The target is the chaperone NapD, from unclassified Desulfobacteraceae.

Target sequence: MPIGGFVVNAQPEFVNEVAGELSDIDDVEVYGFDEKGNIVAVIDSESSTIMEAQVKKIEGLDSVLTVGVAYLHAEDEVEKIENGELVIDNPFQNRKKH

Starting antibody Fv, with VH and VL each numbered sequentially: VH: EVQLQESGPSLVKPSQTLSLTCSVTGDSIAYQQWSWIRKFPGNKLEYMGYITFSGSAVYHPSLKSRISITRDTSKNQHYLQLSSVTTEDTATYYCANIFQAYWGEGTLVTVSA VL: DIVLTQSPATLSVTPGDSVSLSCRASQSVSKVLHWYQQKSHESPRLLIKYTKKLISGIPSRFSGSGSGTDFTLSINSVETEDFGMYFCQQMKSLPYTFGGGTKLEIK

This is the structural model for those sequences.
Amino acid sequence: MPIGGFVVNAQPEFVNEVAGELSDIDDVEVYGFDEKGNIVAVIDSESSTIMEAQVKKIEGLDSVLTVGVAYLHAEDEVEKIENGELVIDNPFQNRKKH
Amino acid sequence: EVQLQESGPSLVKPSQTLSLTCSVTGDSIAYQQWSWIRKFPGNKLEYMGYITFSGSAVYHPSLKSRISITRDTSKNQHYLQLSSVTTEDTATYYCANIFQAYWGEGTLVTVSA
Amino acid sequence: DIVLTQSPATLSVTPGDSVSLSCRASQSVSKVLHWYQQKSHESPRLLIKYTKKLISGIPSRFSGSGSGTDFTLSINSVETEDFGMYFCQQMKSLPYTFGGGTKLEIK
């Protein structure tokens, strides 16, 4: 089950509204925002395909400028670690256990 | 289990600086947003401000000239300083993380000569 | 400042009743409206964020609705543990403000 941490950059005057729109999207949790329009969001989805769909939905929001990846852990990404690339530490690992 | 605990003096004299610490256990304060809220006598709540995931702070405009919210991620603490206090700053002070729904127990601070 | 007006100020009910608490904003807050419960001698407890998103661990008998200036917290079949103060809060624009509260009490 992939988990990704994202920085969603929105137009600053709409950052609070965009955070609310993100909170309505399945598998998306908002962790906070700043006055520059940056929103920290975590996506914990059933598959990488679902995660990509959620990212595209976020990118499609009117006031969203960019979506950057801060952390990504997926089972298919784990299998590629053998090439000497490491999955970066998951700063959100303590939050997604239910 | 995540716990937030406010600490600091319960009595402060007018014109002094009120300083409070929020100690967080069970989770890292990094990458999250941490808030200070106070409740006045008479049950009026005021959102004082917060520190963002990047370490910058956002304040209630009426407090901006005398408030400071900071953090120390190595100690897992965040802090409130309120300068030039008056008796109107008497309140119960809470630290919180609104998005994760964590709240401290609150600490009563009385401003009195 | 955006003023949030909560009504009624006090709501007296019997356990099992269903109730609605109103929060009206002096100008639009879009959907950036949160609901809190506070019982005597306790810290505020976030129930609902962004109008309708139920916080993990909060019973499903709580729900929220509304948009813009008119918001409602609903409690289906009030339980004895639900008595206490309820506050709405907007985070659309600074200063972020709270309503004056509604006291839910046993009839």

Everything we say about structures and binding comes from computation rather than measurement.

## Variant 1: CDR-H2 and CDR-L2

For binding to the target, VH Phe53→Asp + VL Lys52→Asn is predicted to be very harmful. The variant has no reliable pose, so we reason from the starting design. There, VH Phe53 rests against target Phe33, Asp34, Asn38 and Val40, while VL Lys52 only grazes target Asp24. Aspartate replaces a broad hydrophobic ring with a negative charge beside an acidic residue, making it the likelier culprit. The starting design remains the incumbent, our best so far.

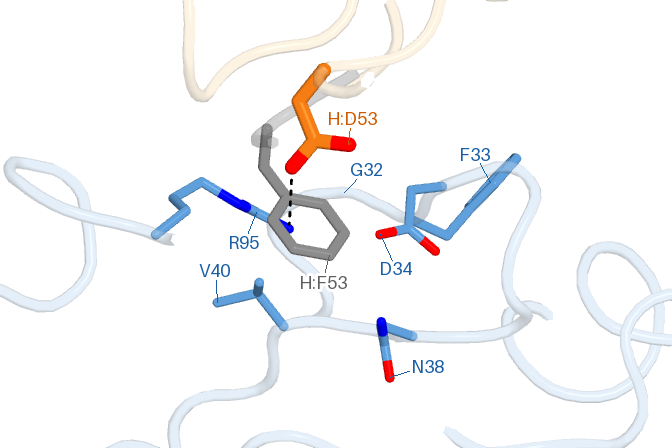
VH Phe53→Asp near target Phe33, Asp34, Asn38 and Val40, with the old side chain gray, the new one orange and target residues blue. Here and below, any dashes link polar atoms that lie close in one sampled model; some don't hold up in repeat predictions, and the text doesn't count them.

## Variant 2: two valines and a tyrosine

Bottom line on VH Thr52→Val + VH Val58→Tyr + VL Tyr50→Val: much poorer predicted binding. Again, no dependable pose emerges. In the incumbent, VH Thr52 meets target Asp34, VH Val58 brushes Glu35, and VL Tyr50 lies along the target helix at Ala19, Gly20 and Ser23. Small helix residues leave room for a flat ring, which valine probably cannot fill, though either VH edit could share the blame.

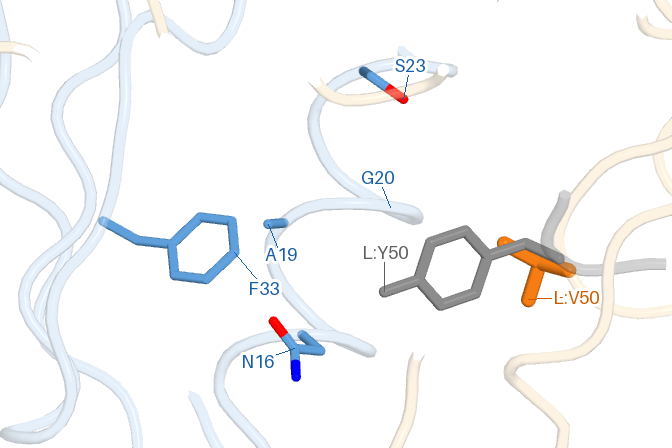
VL Tyr50→Val beside target Asn16, Ala19, Gly20 and Ser23.

## Variant 3: CDR-H3 and CDR-L2

VH Gln100→Asp + VL Tyr50→Thr + VL Lys53→Thr is likely a major setback. With no trustworthy pose, we can only list suspects. The ring at VL 50 is gone again, aspartate lands where VH Gln100 skims the acidic target Glu29, and VL Lys53, lightly touching Ser23, gives up a positive charge near an acidic helix. We keep the starting design.

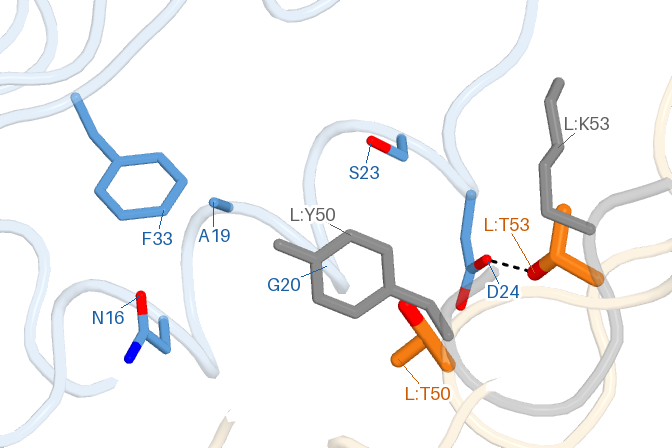
VL Tyr50→Thr + VL Lys53→Thr near target Ala19, Gly20, Ser23 and Asp24.

## Variant 4: one edit in CDR-H1

For binding to the target, VH Gln32→Lys is predicted to be beneficial. Because this edit comes alone, we can credit it. Glutamine hardly reaches target Tyr31, whereas lysine settles against it, plausibly because its long hydrocarbon stem suits an aromatic ring. Positive charge may also suit this acidic target.

Other contacts adjust. VH Gln100 gains hydrogen bonds to target Glu29 and the Val30 backbone, VL Lys92 gains one to the Glu13 backbone, and VL Lys49 loses its salt bridge to Glu29. This variant becomes the incumbent.

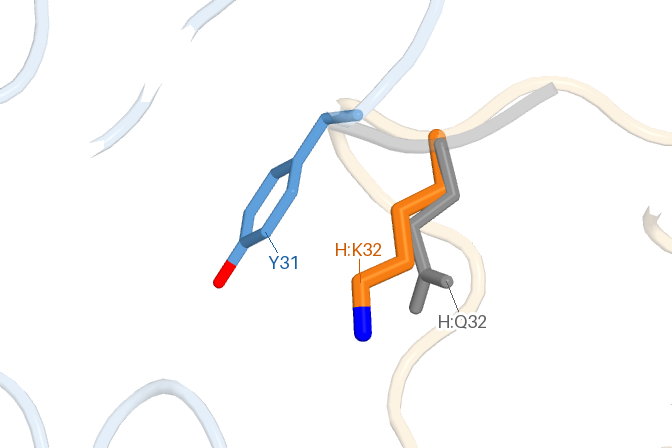
VH Gln32→Lys beside target Tyr31, with the old binder laid onto the new pose.

## Variant 5: VH positions 31 and 57

Bottom line on VH Tyr31→Phe + VH Ala57→Thr: predicted binding essentially unaffected. The ring at VH 31 trades target Asn90 for neighboring Pro91, and VH 57 makes no lasting contact either way. VL Lys53 also slips off target Ser23. The tyrosine hydroxyl seems dispensable here, but we gain nothing, so the incumbent stays.

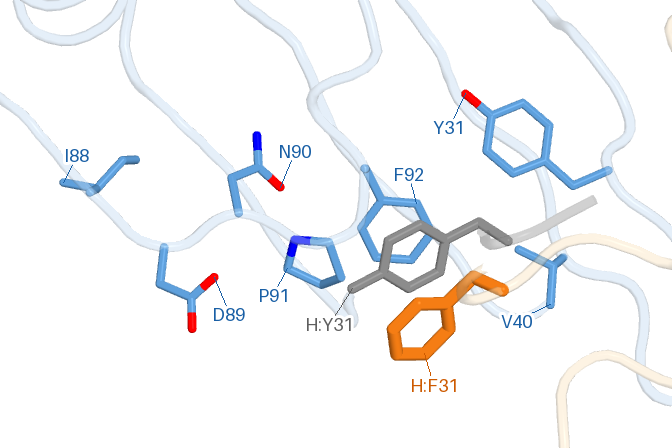
VH Tyr31→Phe near target Asn90, Pro91 and Phe92.

## Variant 6: two rings to leucine

VH Phe99→Leu + VL Tyr50→Leu is likely a setback. VH Phe99 covers target Val30, Gly32 and Phe33, which leucine merely brushes. VL Tyr50 hydrogen-bonds to target Asn16 and lies against Asn16, Ala19 and Gly20, while its replacement keeps only Gly20. The pose shifts: VL Tyr96 picks up Asn16, but VL Ser30, Val32 and Lys53 lose helix contacts. Hydrophobicity alone apparently cannot replace these rings, and we keep both.

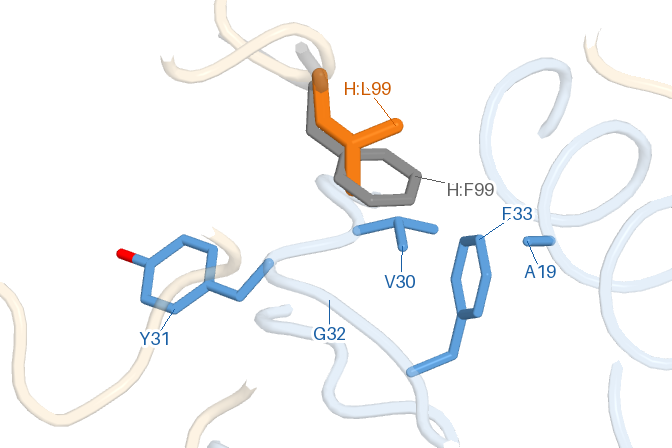
VH Phe99→Leu beside target Val30, Tyr31, Gly32 and Phe33.

## Variant 7: CDR-H1 and CDR-L3

For binding to the target, VH Gln33→Ile + VL Met91→Lys + VL Lys92→Arg is predicted to be severely harmful. No credible pose is found. In the incumbent, VH Gln33 reads the edge of a target strand, pairing backbone to backbone with Tyr31, lying against Gly32 and hydrogen-bonding to the Phe33 backbone. Isoleucine has no polar side chain for that last bond.

Meanwhile, the VL Met91 backbone bonds to target Asn16, and VL Lys92 engages Glu17 and the Glu13 backbone. Arginine keeps the charge but changes the geometry. We cannot separate these effects.

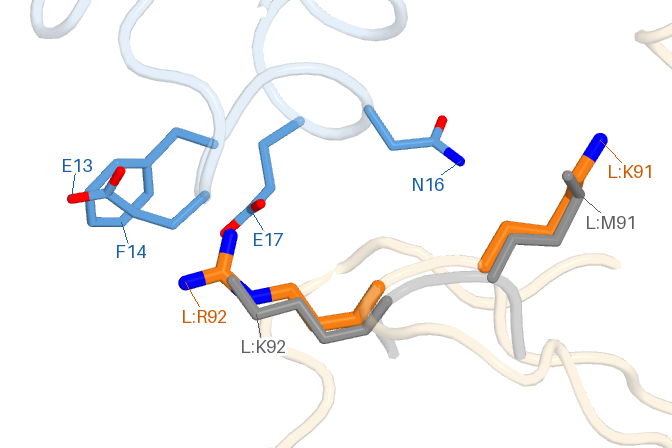
VL Lys92→Arg + VL Met91→Lys near target Glu13, Asn16 and Glu17, with the variant laid onto the earlier design's pose.

## Variant 8: VH positions 31, 32 and 58

Bottom line on VH Tyr31→Phe + VH Lys32→Gly + VH Val58→Tyr: poorer predicted binding. VH Phe31 moves off target Asn90 to reach Val40, Pro91 and Phe92. But glycine all but abandons target Tyr31, VH Tyr58 loses valine's contact with Glu35, and VH Phe53 releases Asp34. Since phenylalanine at VH 31 is tolerated in variant 5, suspicion falls on the other edits, particularly the removal of a lysine we have seen help.

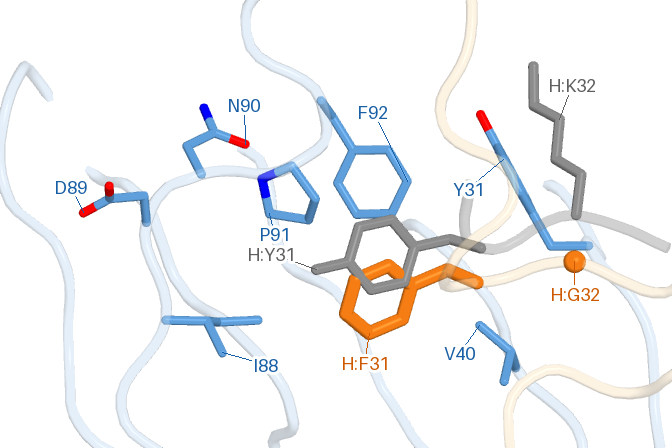
VH Tyr31→Phe + VH Lys32→Gly near target Tyr31, Val40, Pro91 and Phe92.

## Variant 9: VH 57 and VL 50

VH Ala57→Asn + VL Tyr50→Leu is likely a step backward. VH 57 still has no steady partner, which points us toward the leucine. It touches target Gly20 and Glu21 but forfeits tyrosine's contacts with Asn16 and Ala19, including the hydrogen bond.

The pose shifts again. VH Lys32 gains a salt bridge to target Glu29, but VH Asp27 approaches that same negative charge, and VH Thr52 and Phe53 lose Asp34. The incumbent is still variant 4.

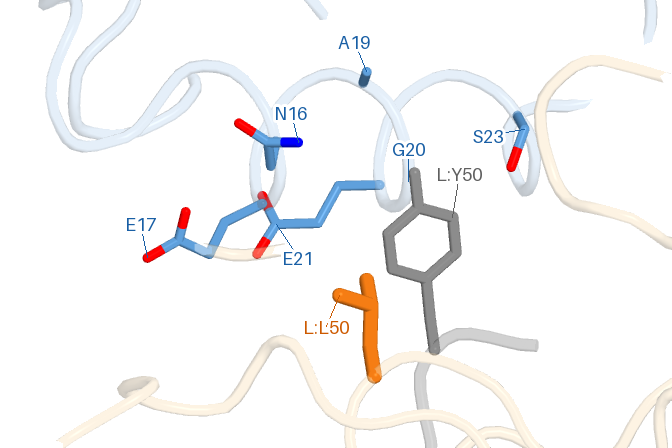
VL Tyr50→Leu beside target Asn16, Ala19, Gly20 and Glu21.

## Variant 10: three loops at once

For binding to the target, VH Tyr31→Asn + VH Gln100→Leu + VL Met91→Glu is predicted to be beneficial. Where tyrosine simply leans on target Asn90, the compact VH Asn31 hydrogen-bonds to it and also touches target Tyr31 and Phe92. VH Lys32 now forms a salt bridge with Glu29, albeit with VH Asp27 close by, and VH Thr52 bonds to the Phe33 backbone.

There are costs: VH Leu100 gives up glutamine's hydrogen bonds, and some packing by VH Thr52, Phe53 and Phe99 disappears. VL Glu91 preserves the backbone bond to target Asn16. Asparagine offers an attractive explanation, but it is never tested alone. All three edits enter the incumbent.

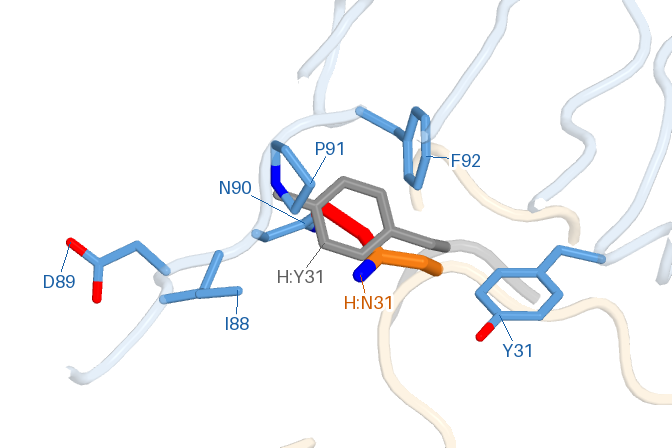
VH Tyr31→Asn among target Tyr31, Asn90 and Phe92.

## Variant 11: two edits in CDR-H2

Bottom line on VH Tyr50→Leu + VH Ser54→Asp: improved predicted binding. Notice that this is the VH tyrosine, and VL Tyr50 stays put. VH Tyr50 only skims target Phe33, Asp34 and Glu35, and VH Ser54 only skims Gln93. Neither replacement makes a lasting contact, so the contacts do not explain the gain. Both edits are carried forward in the new incumbent.

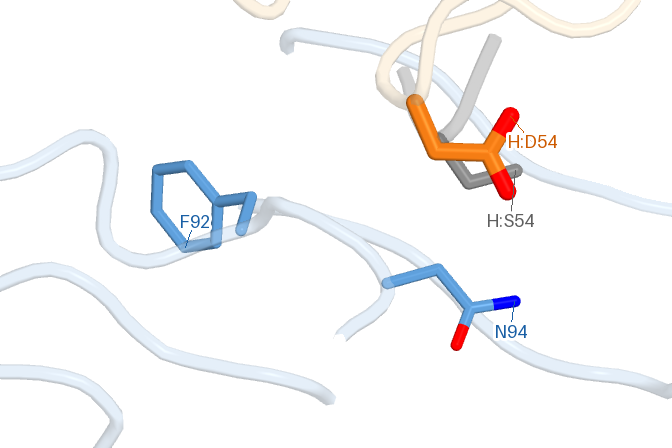
VH Ser54→Asp near target Phe92 and Asn94.

## Variant 12: VH 33, VH 53 and VL 91

VH Gln33→Leu + VH Phe53→Arg + VL Glu91→Asn is likely a large setback. We get no reliable pose. Leucine cannot reproduce glutamine's side-chain bond to the target Phe33 backbone, and arginine puts a charge where VH Phe53 covers Gly32, Phe33, Asp34 and Val40. Although it could pair with Asp34, the ring's fit may matter more. The VL edit's share is unknown.

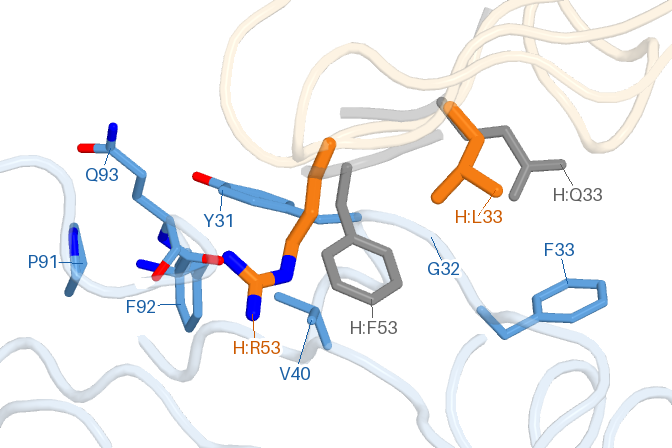
VH Phe53→Arg + VH Gln33→Leu near target Tyr31, Gly32, Phe33 and Val40, with the variant laid onto the earlier design's pose.

## Variant 13: two branched side chains

For binding to the target, VH Asn31→Val + VL Glu91→Ile is predicted to be very harmful. Valine still touches target Tyr31, Asn90 and Phe92, but cannot hydrogen-bond through its side chain. VL Ile91 keeps the backbone bond to target Asn16 and even adds packing there. Elsewhere, VH Ile98 loses target Val30, VL Lys49 loses its bond to Ser23, and VL Lys53 stops resting against Asp24. The missing Asn90 bond and these wider losses may both contribute. Variant 11 stands.

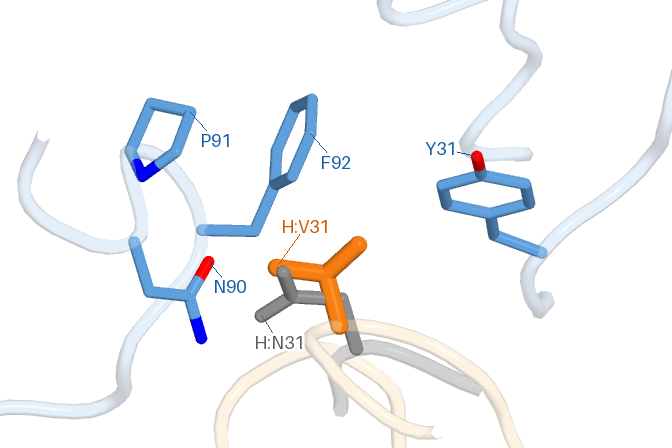
VH Asn31→Val among target Tyr31, Asn90 and Phe92.

## Variant 14: CDR-H1 and CDR-H3

Bottom line on VH Asn31→Phe + VH Lys32→Ile + VH Phe99→Thr: far poorer predicted binding. Phenylalanine exchanges asparagine's contacts for target Tyr71 and Pro91. Isoleucine keeps target Tyr31 but loses the Glu29 salt bridge. VH Phe99, which in the incumbent spans helix and strand at Ala19, Ser23 and Val30, shrinks to a threonine that scarcely reaches Val30.

The pose shifts and VH Ile98 loses Val30 and Phe33. New hydrogen bonds to target Tyr31, from VH Asp27 and Asn97, apparently cannot compensate.

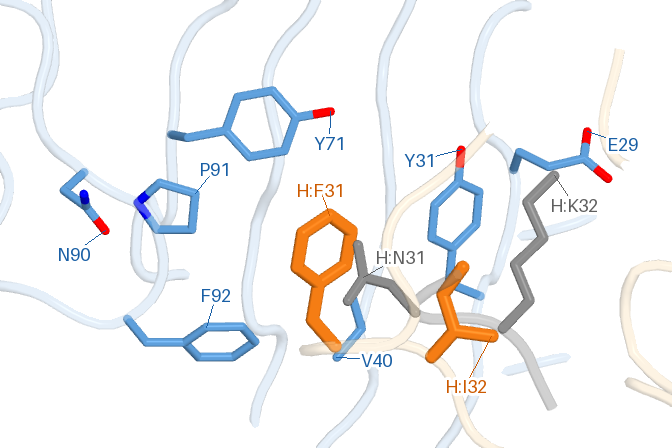
VH Asn31→Phe + VH Lys32→Ile near target Glu29, Tyr31, Tyr71 and Pro91.

## Variant 15: VH positions 32 and 98

VH Lys32→Leu + VH Ile98→Phe is likely a serious setback. No convincing pose emerges. Leucine removes the charge that pairs with target Glu29, while phenylalanine may be too bulky where VH Ile98 nestles against Val30, Gly32 and Phe33. Either could be responsible.

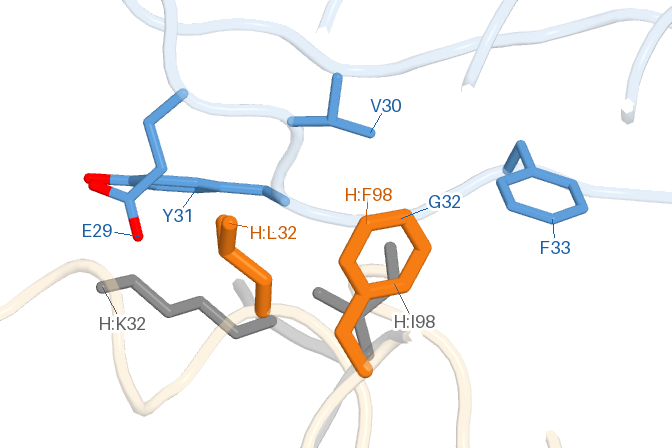
VH Ile98→Phe + VH Lys32→Leu along target Glu29 to Phe33, with the variant laid onto the earlier design's pose.

## What this target wants

The best design overall is variant 11, with a confidently modelled interface and far better predicted binding than the start. It carries VH Tyr31→Asn + VH Gln32→Lys + VH Tyr50→Leu + VH Ser54→Asp + VH Gln100→Leu + VL Met91→Glu.

Final sequence: VH: EVQLQESGPSLVKPSQTLSLTCSVTGDSIANKQWSWIRKFPGNKLEYMGLITFDGSAVYHPSLKSRISITRDTSKNQHYLQLSSVTTEDTATYYCANIFLAYWGEGTLVTVSA VL: DIVLTQSPATLSVTPGDSVSLSCRASQSVSKVLHWYQQKSHESPRLLIKYTKKLISGIPSRFSGSGSGTDFTLSINSVETEDFGMYFCQQEKSLPYTFGGGTKLEIK

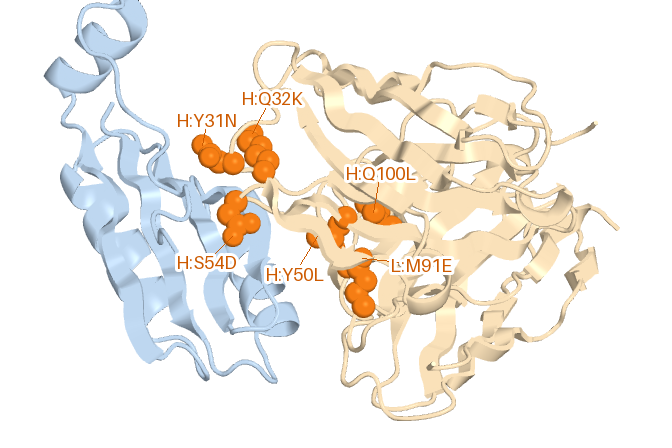
The final complex, with the target pale blue, the binder pale orange and side chains that differ from the start as orange spheres.

Along the target strand from Glu29 to Asp34, the predictions favor polar precision beside hydrophobic cover. VH Asn31 bonds to the nearby loop at Asn90, VH Lys32 serves both Tyr31 and Glu29, and VH Gln33 bonds to the strand's backbone. VH Phe53 and Ile98 supply the cover, and VH Phe99 reaches across to the helix.

On that helix, they favor an aromatic ring at VL Tyr50, over target Asn16 and Gly20, flanked by positive charges: VL Lys49 and Lys53 for Asp24, and VL Lys92 for Glu17. VL 91 bonds to Asn16 through its backbone, so its side-chain preference is less clear.

The predictions argue against shrinking the rings at VL 50 or VH 99, putting charge at VH 53, enlarging VH 98, or stripping the polar groups from VH Asn31, Lys32 and Gln33. Only VH Lys32 is tested alone, so the rest remains inference from combined edits.